# An antibody Fv against translation initiation factor IF-3

The binder covered a charged, polar surface of translation initiation factor IF-3 from the Parcubacteria group. This surface ran from an arginine-rich loop near the N-terminus, across the end of a helix and its following loop, to a second helix bearing tyrosines and lysines. All structures and binding effects described here were computed, not observed in experiments.

Target sequence: MATERVRINREITARELRVVGAQAENLGVLSFDEAFKKAQELNLDLIEISPNALPPVAKIMDYGKFEYERSKKESAARSKAKVSETKERRAVPQRSL

Starting Fv: VH: EVQLQESGPSLVKPSQTLSLTCSVTGDSITRGRWSWIRKFPGNKLEYMGYINTDDQTYYHPSLKSRISITRDTSKNQHYLQLSSVTTEDTATYYCANQRNFYWGEGTLVTVSA VL: DIVLTQSPATLSVTPGDSVSLSCRASQSVSDDLHWYQQKSHESPRLLIKYADGLESGIPSRFSGSGSGTDFTLSINSVETEDFGMYFCQQYTPASTTFGGGTKLEIK

The two are predicted to dock like this:
């Protein structure tokens, strides 16, 4: 099963959303139409960041920047985990020949 | 492996309409903002405008009276039309997906009698 | 419109030199400032996105810094393939503009 991608704009099916801005500022609970109109007025995207919340949470932000920040965060987490693995492996003596 | 390829005539006469096609492979144009940029002789870049998922368009104010950007999602293409061209519209034209920073190879269009 | 002013217009250097290219915005663009290289007869090549994000496949000698109105592209130890035009771009969904460019040329 392919990993489901984040819904944006008219892909969102929820009727109501808790809306936050790019700096997490609370914009309240809005209908989809109100939230989408607000995003359009700013020339930004409405991004469903927490689809399973009640109501779902959406962020008003440029989608390209959202994906960049998410990718950057994932990359940092992987590098941190890899460093921890390397330190643990070096602490275990290797038995050779 | 997203690819964008511009196509259309390389020579257009003054007062005619310049029409270009951007063909996209490796991604769908149903999501994103699909734009046109041109580079003039002398290496000046001008952002011309975009079309988005709801056919909402933005056009640079200097071009607003002459430009149209449209799309056909069934062909995975978007289009530029620039009316009433002059020799000052001679440029290399690029299509792009600005949000993912993908650019086409560009096509030189010369406006000459 | 947001005006991006690049300086210098031309920068003449010897391979091995380290250089800095400036881009100044007429108003704050936060970190929505991107850097491209363009060589003759080629498409623009993205180098840096969002002020300091090195694009995959770009040599680590390239780096970006700044926020708001003042941005810098740095090249440590210029190589012969680095000569060409460099553009900054600000992206907002409503308005995208490019700087006038800096030509990096061999001394």
């Amino acid at each position: 099963m392919a990993t489901e991608r984040v819904r944006i704009n008219r892909e969102i099916t929820a009727r109501e959303l808790r809306v936050v801005g790019a700096q997490a500022e609370n914009l309240g609970v809005l209908s989809f139409d109100e939230a989408f109109k607000k995003a359009q007025e700013l020339n930004l995207d409405l991004i469903e960041i927490s689809p399973n919340a009640l109501p779902p949470v959406a962020k008003i932000m440029d989608y390209g920047k959202f994906e960049y920040e998410r990718s950057k965060k994932e990359s940092a987490a992987r590098s941190k985990a890899k460093v921890s693995e390397t330190k643990e492996r070096r602490a275990v003596p290797q038995r050779s020949l | 492996e997203v690819q964008l390829q511009e196509s259309g005539p390389s020579l257009v006469k003054p007062s005619q309409t310049l029409s270009l096609t951007c063909s996209v492979t490796g991604d769908s144009i149903t999501r994103g903002r699909w734009s046109w940029i041109r580079k003039f002789p002398g290496n000046k870049l001008e952002y011309m405008g975009y079309i988005n998922t709801d056919d909402q368009t933005y056009y640079h104010p200097s071009l607003k009276s002459r430009i149209s950007i449209t799309r056909d999602t069934s062909k995975n293409q978007h289009y530029l039309q620039l009316s009433s061209v002059t020799t000052e519209d001679t440029a290399t034209y690029y299509c792009a997906n600005q949000r993912n920073f993908y650019w086409g190879e560009g096509t030189l269009v010369t406006v000459s009698a | 419109d947001i005006v991006l002013t690049q300086s210098p217009a031309t920068l003449s250097v010897t391979p091995g030199d380290s250089v800095s290219l400036s881009c100044r915005a007429s108003q704050s663009v936060s970190d929505d400032l991107h850097w491209y290289q363009q060589k003759s007869h080629e498409s623009p090549r993205l180098l840096i996105k969002y002020a300091d994000g090195l694009e995959s496949g770009i040599p680590s000698r390239f780096s970006g810094s700044g926020s708001g109105t003042d941005f810098t592209l740095s090249i440590n130890s210029v190589e012969t393939e680095d000569f060409g035009m460099y553009f900054c771009q600000q992206y907002t969904p409503a308005s995208t503009t490019f700087g006038g460019g800096t030509k990096l040329e061999i001394k």

Numbering is sequential along each chain. Binder residues are marked VH or VL, and unmarked residues belong to the target. Each round applied replacements to the running best, initially the starting Fv, and was compared with it.

## The N-terminal loop and the K65 helix

In round 1, the predicted effect of VH D54E/VL Y50Q on affinity was detrimental. In CDR-H2, glutamate kept the aspartate's salt bridge with R10 and its contact with F36. In CDR-L2, glutamine still lay against Y68 but lost the tyrosine's packing against K65 and hydrogen bond to its backbone, making this the likelier source of the setback.

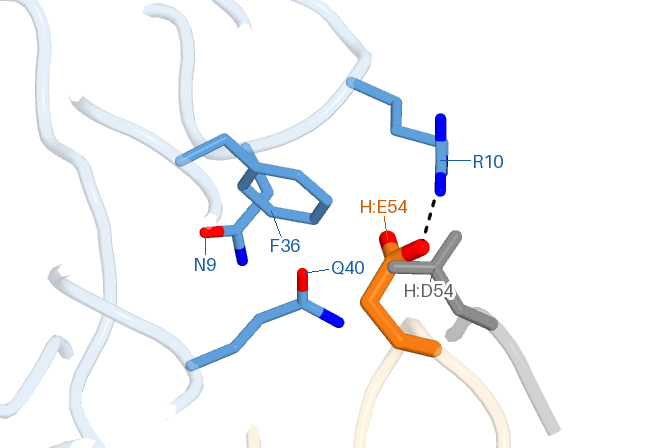
VH D54E near R10, F36 and Q40, with the old side chain gray, the new one orange and target residues blue. Here and below, any dashes link polar atoms that lie close in one sampled model; the text goes by what most predictions agree on, which may be fewer bonds.

For round 2, VH R33G/VL P93S, the computed change in binding was a decrease. VH R33 in CDR-H1 had hydrogen-bonded to the N43 backbone, and VL P93 in CDR-L3 had rested against N43 and L44. Neither smaller residue held a lasting contact, and the pose shifted, perhaps because both had helped seat the Fv on that loop.

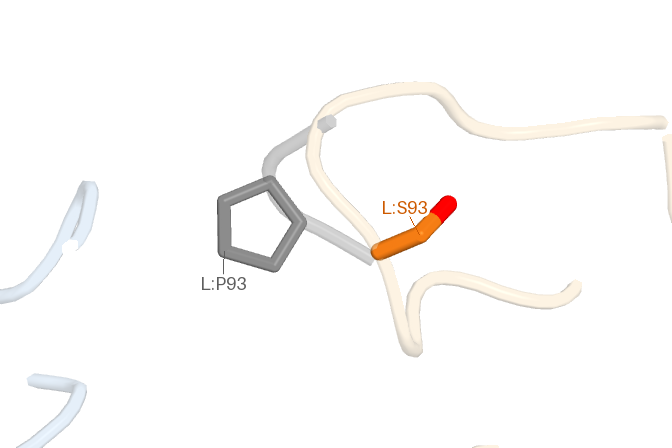
VL P93S, with the old binder laid onto the new pose and no target residue near enough to draw.

Round 3 tried VH R31Q/VL P93D, which was predicted to harm binding. Despite the nearby positive charge of R5, VH R31 in CDR-H1 had packed against R5 and I8, formed a salt bridge with E11, and hydrogen-bonded to Y63 and the V6 backbone. The shorter, neutral glutamine managed only a hydrogen bond to N9. The VL aspartate also gave up the proline's contacts.

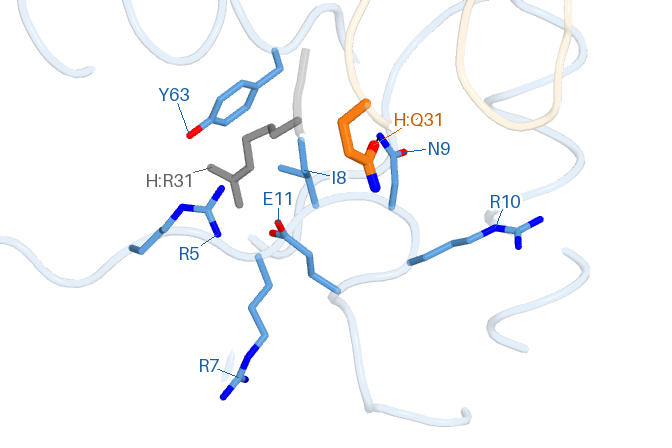
VH R31Q among R5, I8, N9, E11 and Y63.

In round 4, the modelled effect of VH Q56T/VL Y50D was strongly detrimental. VH Q56 in CDR-H2 had only grazed Q40 and N43, whereas VL Y50 had lain against K65 and Y68. Losing the aromatic ring plausibly mattered, but the variant could not be placed reliably on the target, so its contacts offered no explanation.

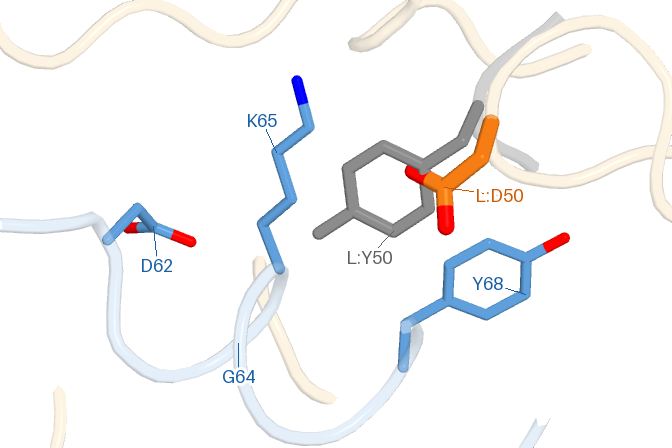
VL Y50D near K65 and Y68, with the variant laid onto the earlier design's pose.

## CDR-H2 and its neighbours

For round 5, VH N52M/Y58N, the predicted change in binding was a large increase, and the pair entered the running best. Neither original CDR-H2 residue had a persistent target contact. The methionine only brushed N43, L44 and D45, and the asparagine made no lasting contact, but VH T53 now settled against N9 and F36.

In this model, VH D54 also hydrogen-bonded to Q40, VH Q56 engaged Q40 and N43, and VH R33 paired with D62. A better-seated loop may have accounted for the gain, though neither replacement was tested alone.

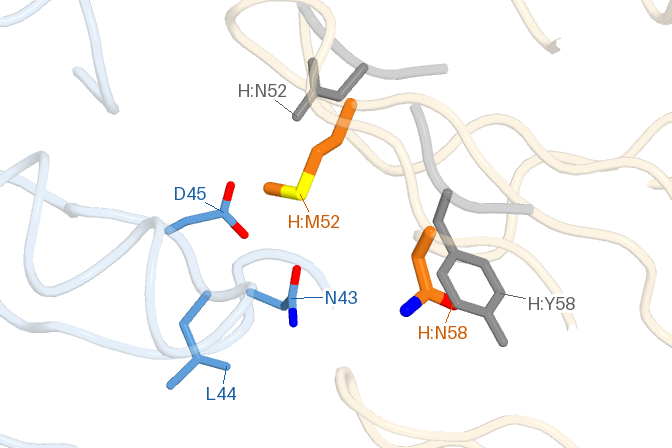
VH N52M/Y58N beside N43, L44 and D45.

Round 6 introduced VH Y50F/D54T, which was expected to harm binding. VH Y50 in CDR-H2 now only skimmed N43, and phenylalanine lost that touch. Threonine stayed against F36 but lacked the aspartate's salt bridge with R10 and hydrogen bond to Q40, while VH T53 lost its packing. A carboxylate appeared better suited to these positive and polar partners.

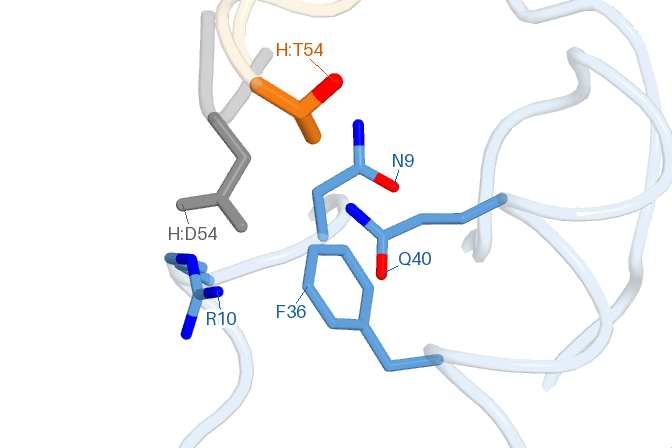
VH D54T near R10, F36 and Q40.

In round 7, the computed effect of VH R31L/Q56F on affinity was strongly detrimental. Leucine touched E11 but could reproduce none of the arginine's polar bonds. Phenylalanine remained against Q40 without the glutamine's hydrogen bonds to N43 and the Q40 backbone. Nonpolar contact seemed a poor substitute at these sites.

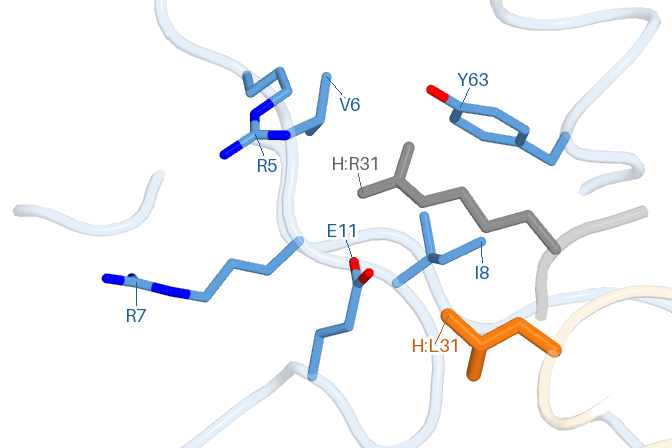
VH R31L among R5, V6, I8, E11 and Y63.

For round 8, VH Y50T/VL D31E, the modelled change in binding was a decrease. Threonine lost the tyrosine's light touch on N43. In CDR-L1, the longer glutamate only grazed K65, where aspartate had formed a salt bridge. VH D54 also lost its hydrogen bond to Q40, and a new salt bridge between VL D52 and K72 did not appear to compensate.

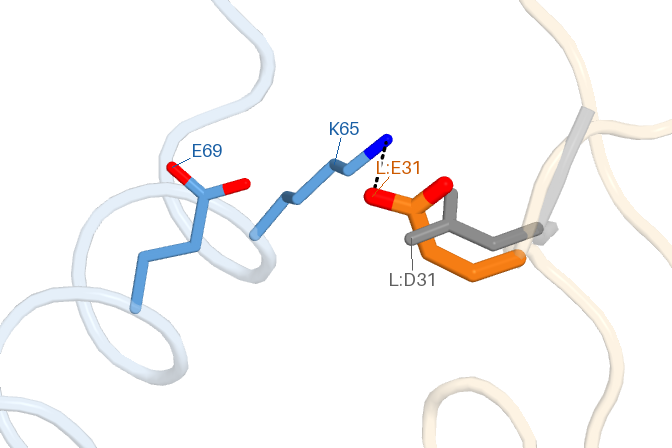
VL D31E near K65 and E69.

## CDR-H1 and CDR-L3

Round 9 tested VH R33Y/Q56N, which was predicted to harm binding. Tyrosine kept the bond to the N43 backbone and added one to D45, but could only lie against D62, where arginine had paired charges. The shorter asparagine retained the bond to the Q40 backbone and no longer reached N43. VL Y50 also lost its hold on K65, so the cost may have been spread widely.

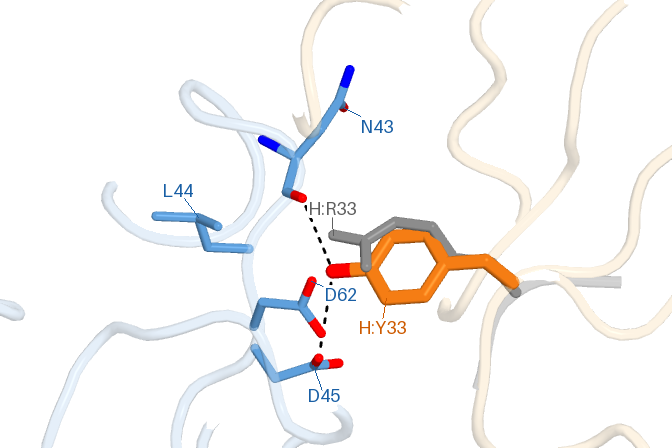
VH R33Y near N43, L44, D45 and D62.

In round 10, the expected effect of VH R31S/Q56N on affinity was strongly detrimental. Serine kept none of the arginine's network, and asparagine scarcely reached Q40. VH T53 lost its packing and VH D54 its bond to Q40. Together with rounds 3 and 7, this suggested that VH position 31 needed arginine's reach and polar tip.

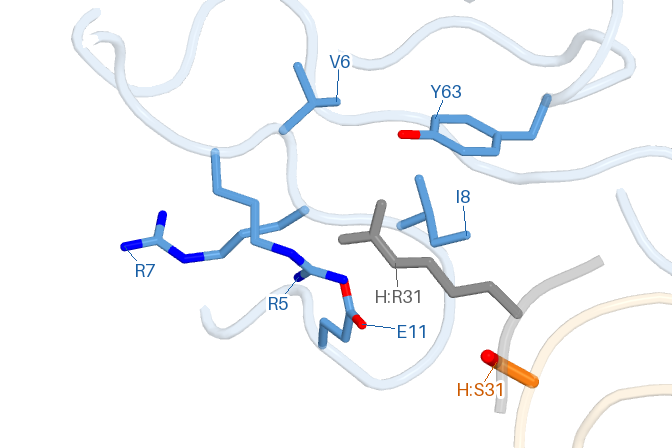
VH R31S among R5, V6, I8, E11 and Y63.

For round 11, VH R33Y/VL P93R, the predicted change in binding was a large decrease. This time the tyrosine bonded only to D45, losing the arginine's links to N43 and D62. The VL arginine merely brushed N43, suggesting that a long, charged side chain fitted the proline's spot poorly. VH R31 also lost its hydrogen bond to Y63.

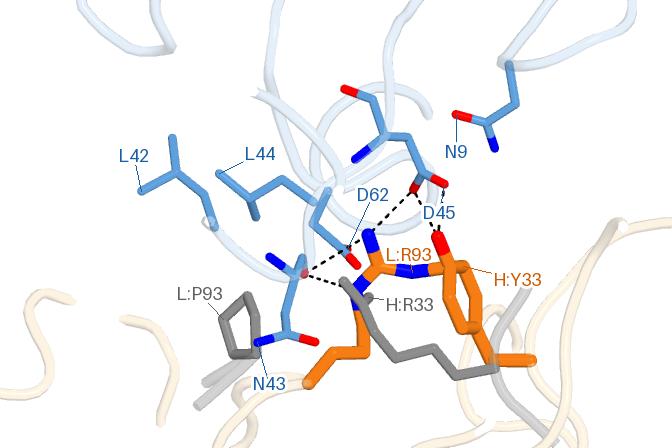
VH R33Y/VL P93R around N43, L44, D45 and D62.

Round 12 brought VL D31G/P93V, which was computed to be roughly inconsequential for binding and was not carried forward. Glycine gave up the salt bridge with K65. Valine, compact and nonpolar like proline, kept the packing against N43 and L44 and extended it to D62. Either the salt bridge mattered little, which would cast doubt on its role in round 8, or the valine offset its loss.

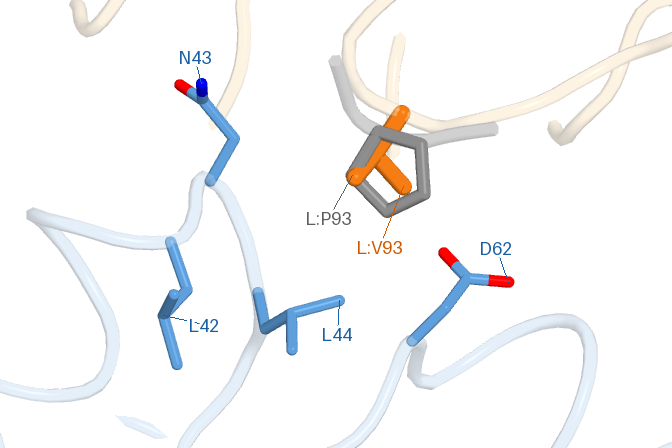
VL P93V beside N43, L44 and D62.

## The patch around R10, F36 and Q40

In round 13, the modelled effect of VH Y50Q/D54N on affinity was strongly detrimental. Glutamine lost the tyrosine's slight contact with N43. Asparagine, nearly aspartate's shape but uncharged, lay against F36 and Q40 without the salt bridge to R10 or the hydrogen bond to Q40. VH T53 again came away from N9 and F36. Charge probably mattered here, although the VH Y50 replacement may have shared the blame.

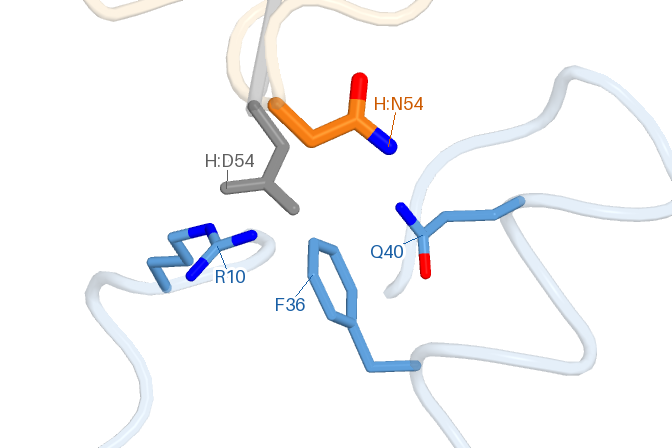
VH D54N near R10, F36 and Q40.

For round 14, VH D54S/R99F, the computed change in binding was a decrease. Serine stayed against F36 and made a backbone hydrogen bond with R10, but the salt bridge was gone. In CDR-H3, phenylalanine preserved the arginine's packing against Y63 and added G64. That extra contact apparently could not make up for the charges removed.

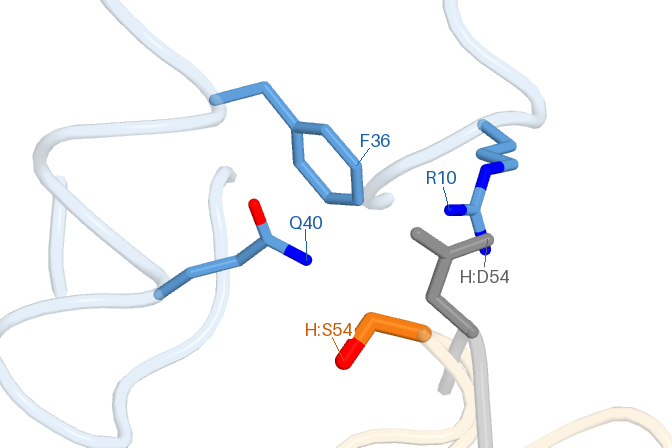
VH D54S near R10, F36 and Q40.

Round 15 combined VH D54S/VL Y91W, which was predicted to harm binding. Here serine only skimmed R10, F36 and Q40, and VH T53 lost contact with F36. In CDR-L3, the larger tryptophan pressed against D62, which tyrosine had just grazed. Loss of the VH aspartate again seemed the likelier cause.

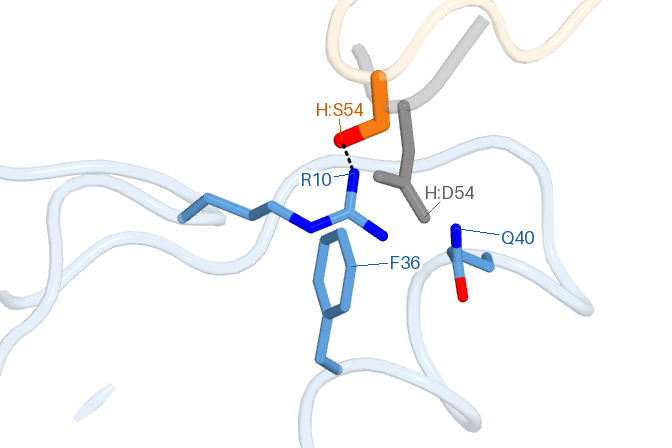
VH D54S beside R10, F36 and Q40.

## CDR-L2 and CDR-L3

In round 16, the expected effect of VL Y50N/Y91H on affinity was detrimental. Like glutamine in round 1, asparagine kept contact with Y68 but lost the packing and backbone hydrogen bond at K65. Histidine dropped the faint contact with D62. The tyrosine at VL position 50 seemed to have the length and flat surface needed to span K65 and Y68.

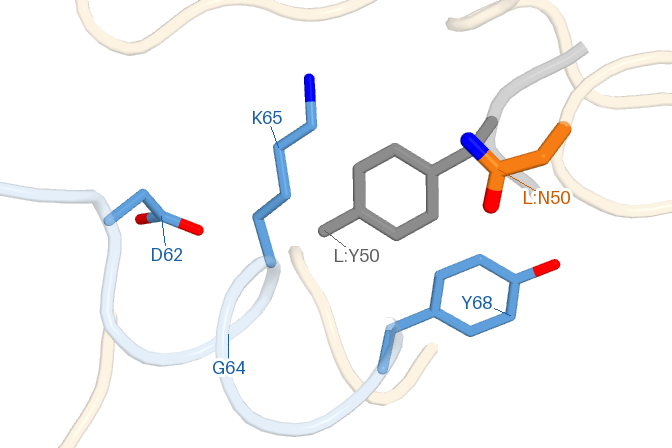
VL Y50N near K65 and Y68.

For round 17, VL A94K/T96S, the predicted change in binding was an increase, and the pair joined the running best. Neither original CDR-L3 residue had engaged the target consistently, and the serine did not either. The lysine lay along N43 and hydrogen-bonded to the E41 backbone, plausibly helped by the carbonyls exposed at a helix end. Elsewhere, VH M52 closed onto N43, VH R99 reached E67, and VL D52 paired with K72. The lysine was the more obvious contributor, but it was never tested alone.

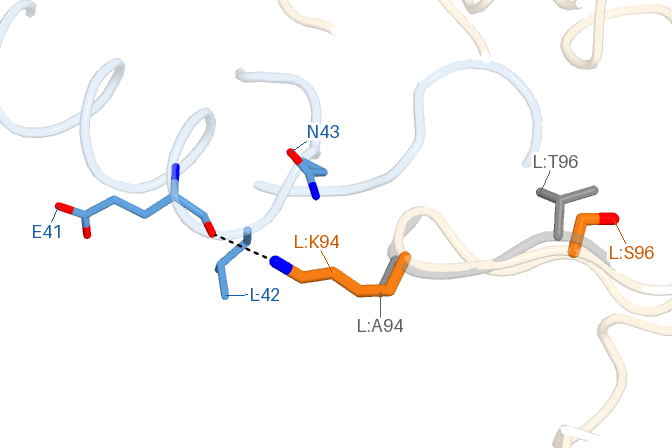
VL A94K/T96S near E41, L42 and N43.

## The whole interface

The best design overall carried VH N52M/Y58N and VL A94K/T96S. It was predicted to bind far better than the starting Fv, with a confidently modelled interface.

Final Fv: VH: EVQLQESGPSLVKPSQTLSLTCSVTGDSITRGRWSWIRKFPGNKLEYMGYIMTDDQTNYHPSLKSRISITRDTSKNQHYLQLSSVTTEDTATYYCANQRNFYWGEGTLVTVSA VL: DIVLTQSPATLSVTPGDSVSLSCRASQSVSDDLHWYQQKSHESPRLLIKYADGLESGIPSRFSGSGSGTDFTLSINSVETEDFGMYFCQQYTPKSSTFGGGTKLEIK

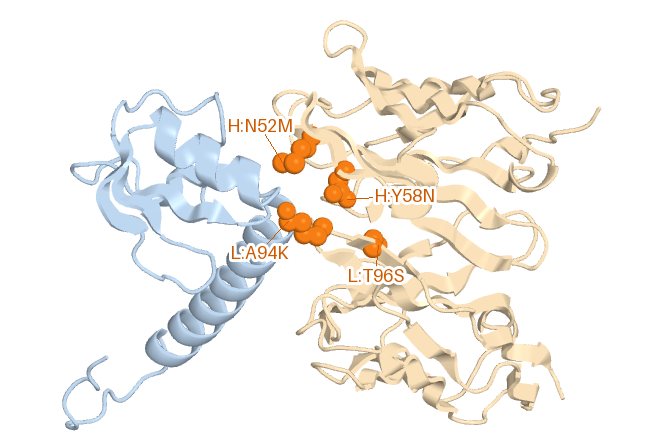
The final complex, with the target pale blue, the binder pale orange and side chains that differ from the start as orange spheres.

Because replacements came in pairs, preferences at single positions remained inferences. On the VH side, the predictions favored arginine at VH 31, reaching E11, V6 and Y63, and another at VH 33, facing N43, D45 and D62. They favored a carboxylate at VH 54 against R10, with VH T53 packed beside it and VH Q56 hydrogen-bonding to Q40 and N43.

On the VL side, they favored tyrosine at VL 50 across K65 and Y68, and a compact nonpolar residue, proline or possibly valine, at VL 93. In the final model, VL D31, VL D32 and VL D52 met the helix's lysines and VH R99 met E67, although VL D31 appeared replaceable in one pairing.

Both predicted gains came from positions that had lacked lasting contacts, and both brought a long side chain toward N43: methionine at VH 52 and lysine at VL 94. The predictions favored building on such free positions. They argued against neutralizing VH R31, VH R33 or VH D54, replacing VH Q56 or either chain's Y50, and putting a polar or charged residue at VL 93.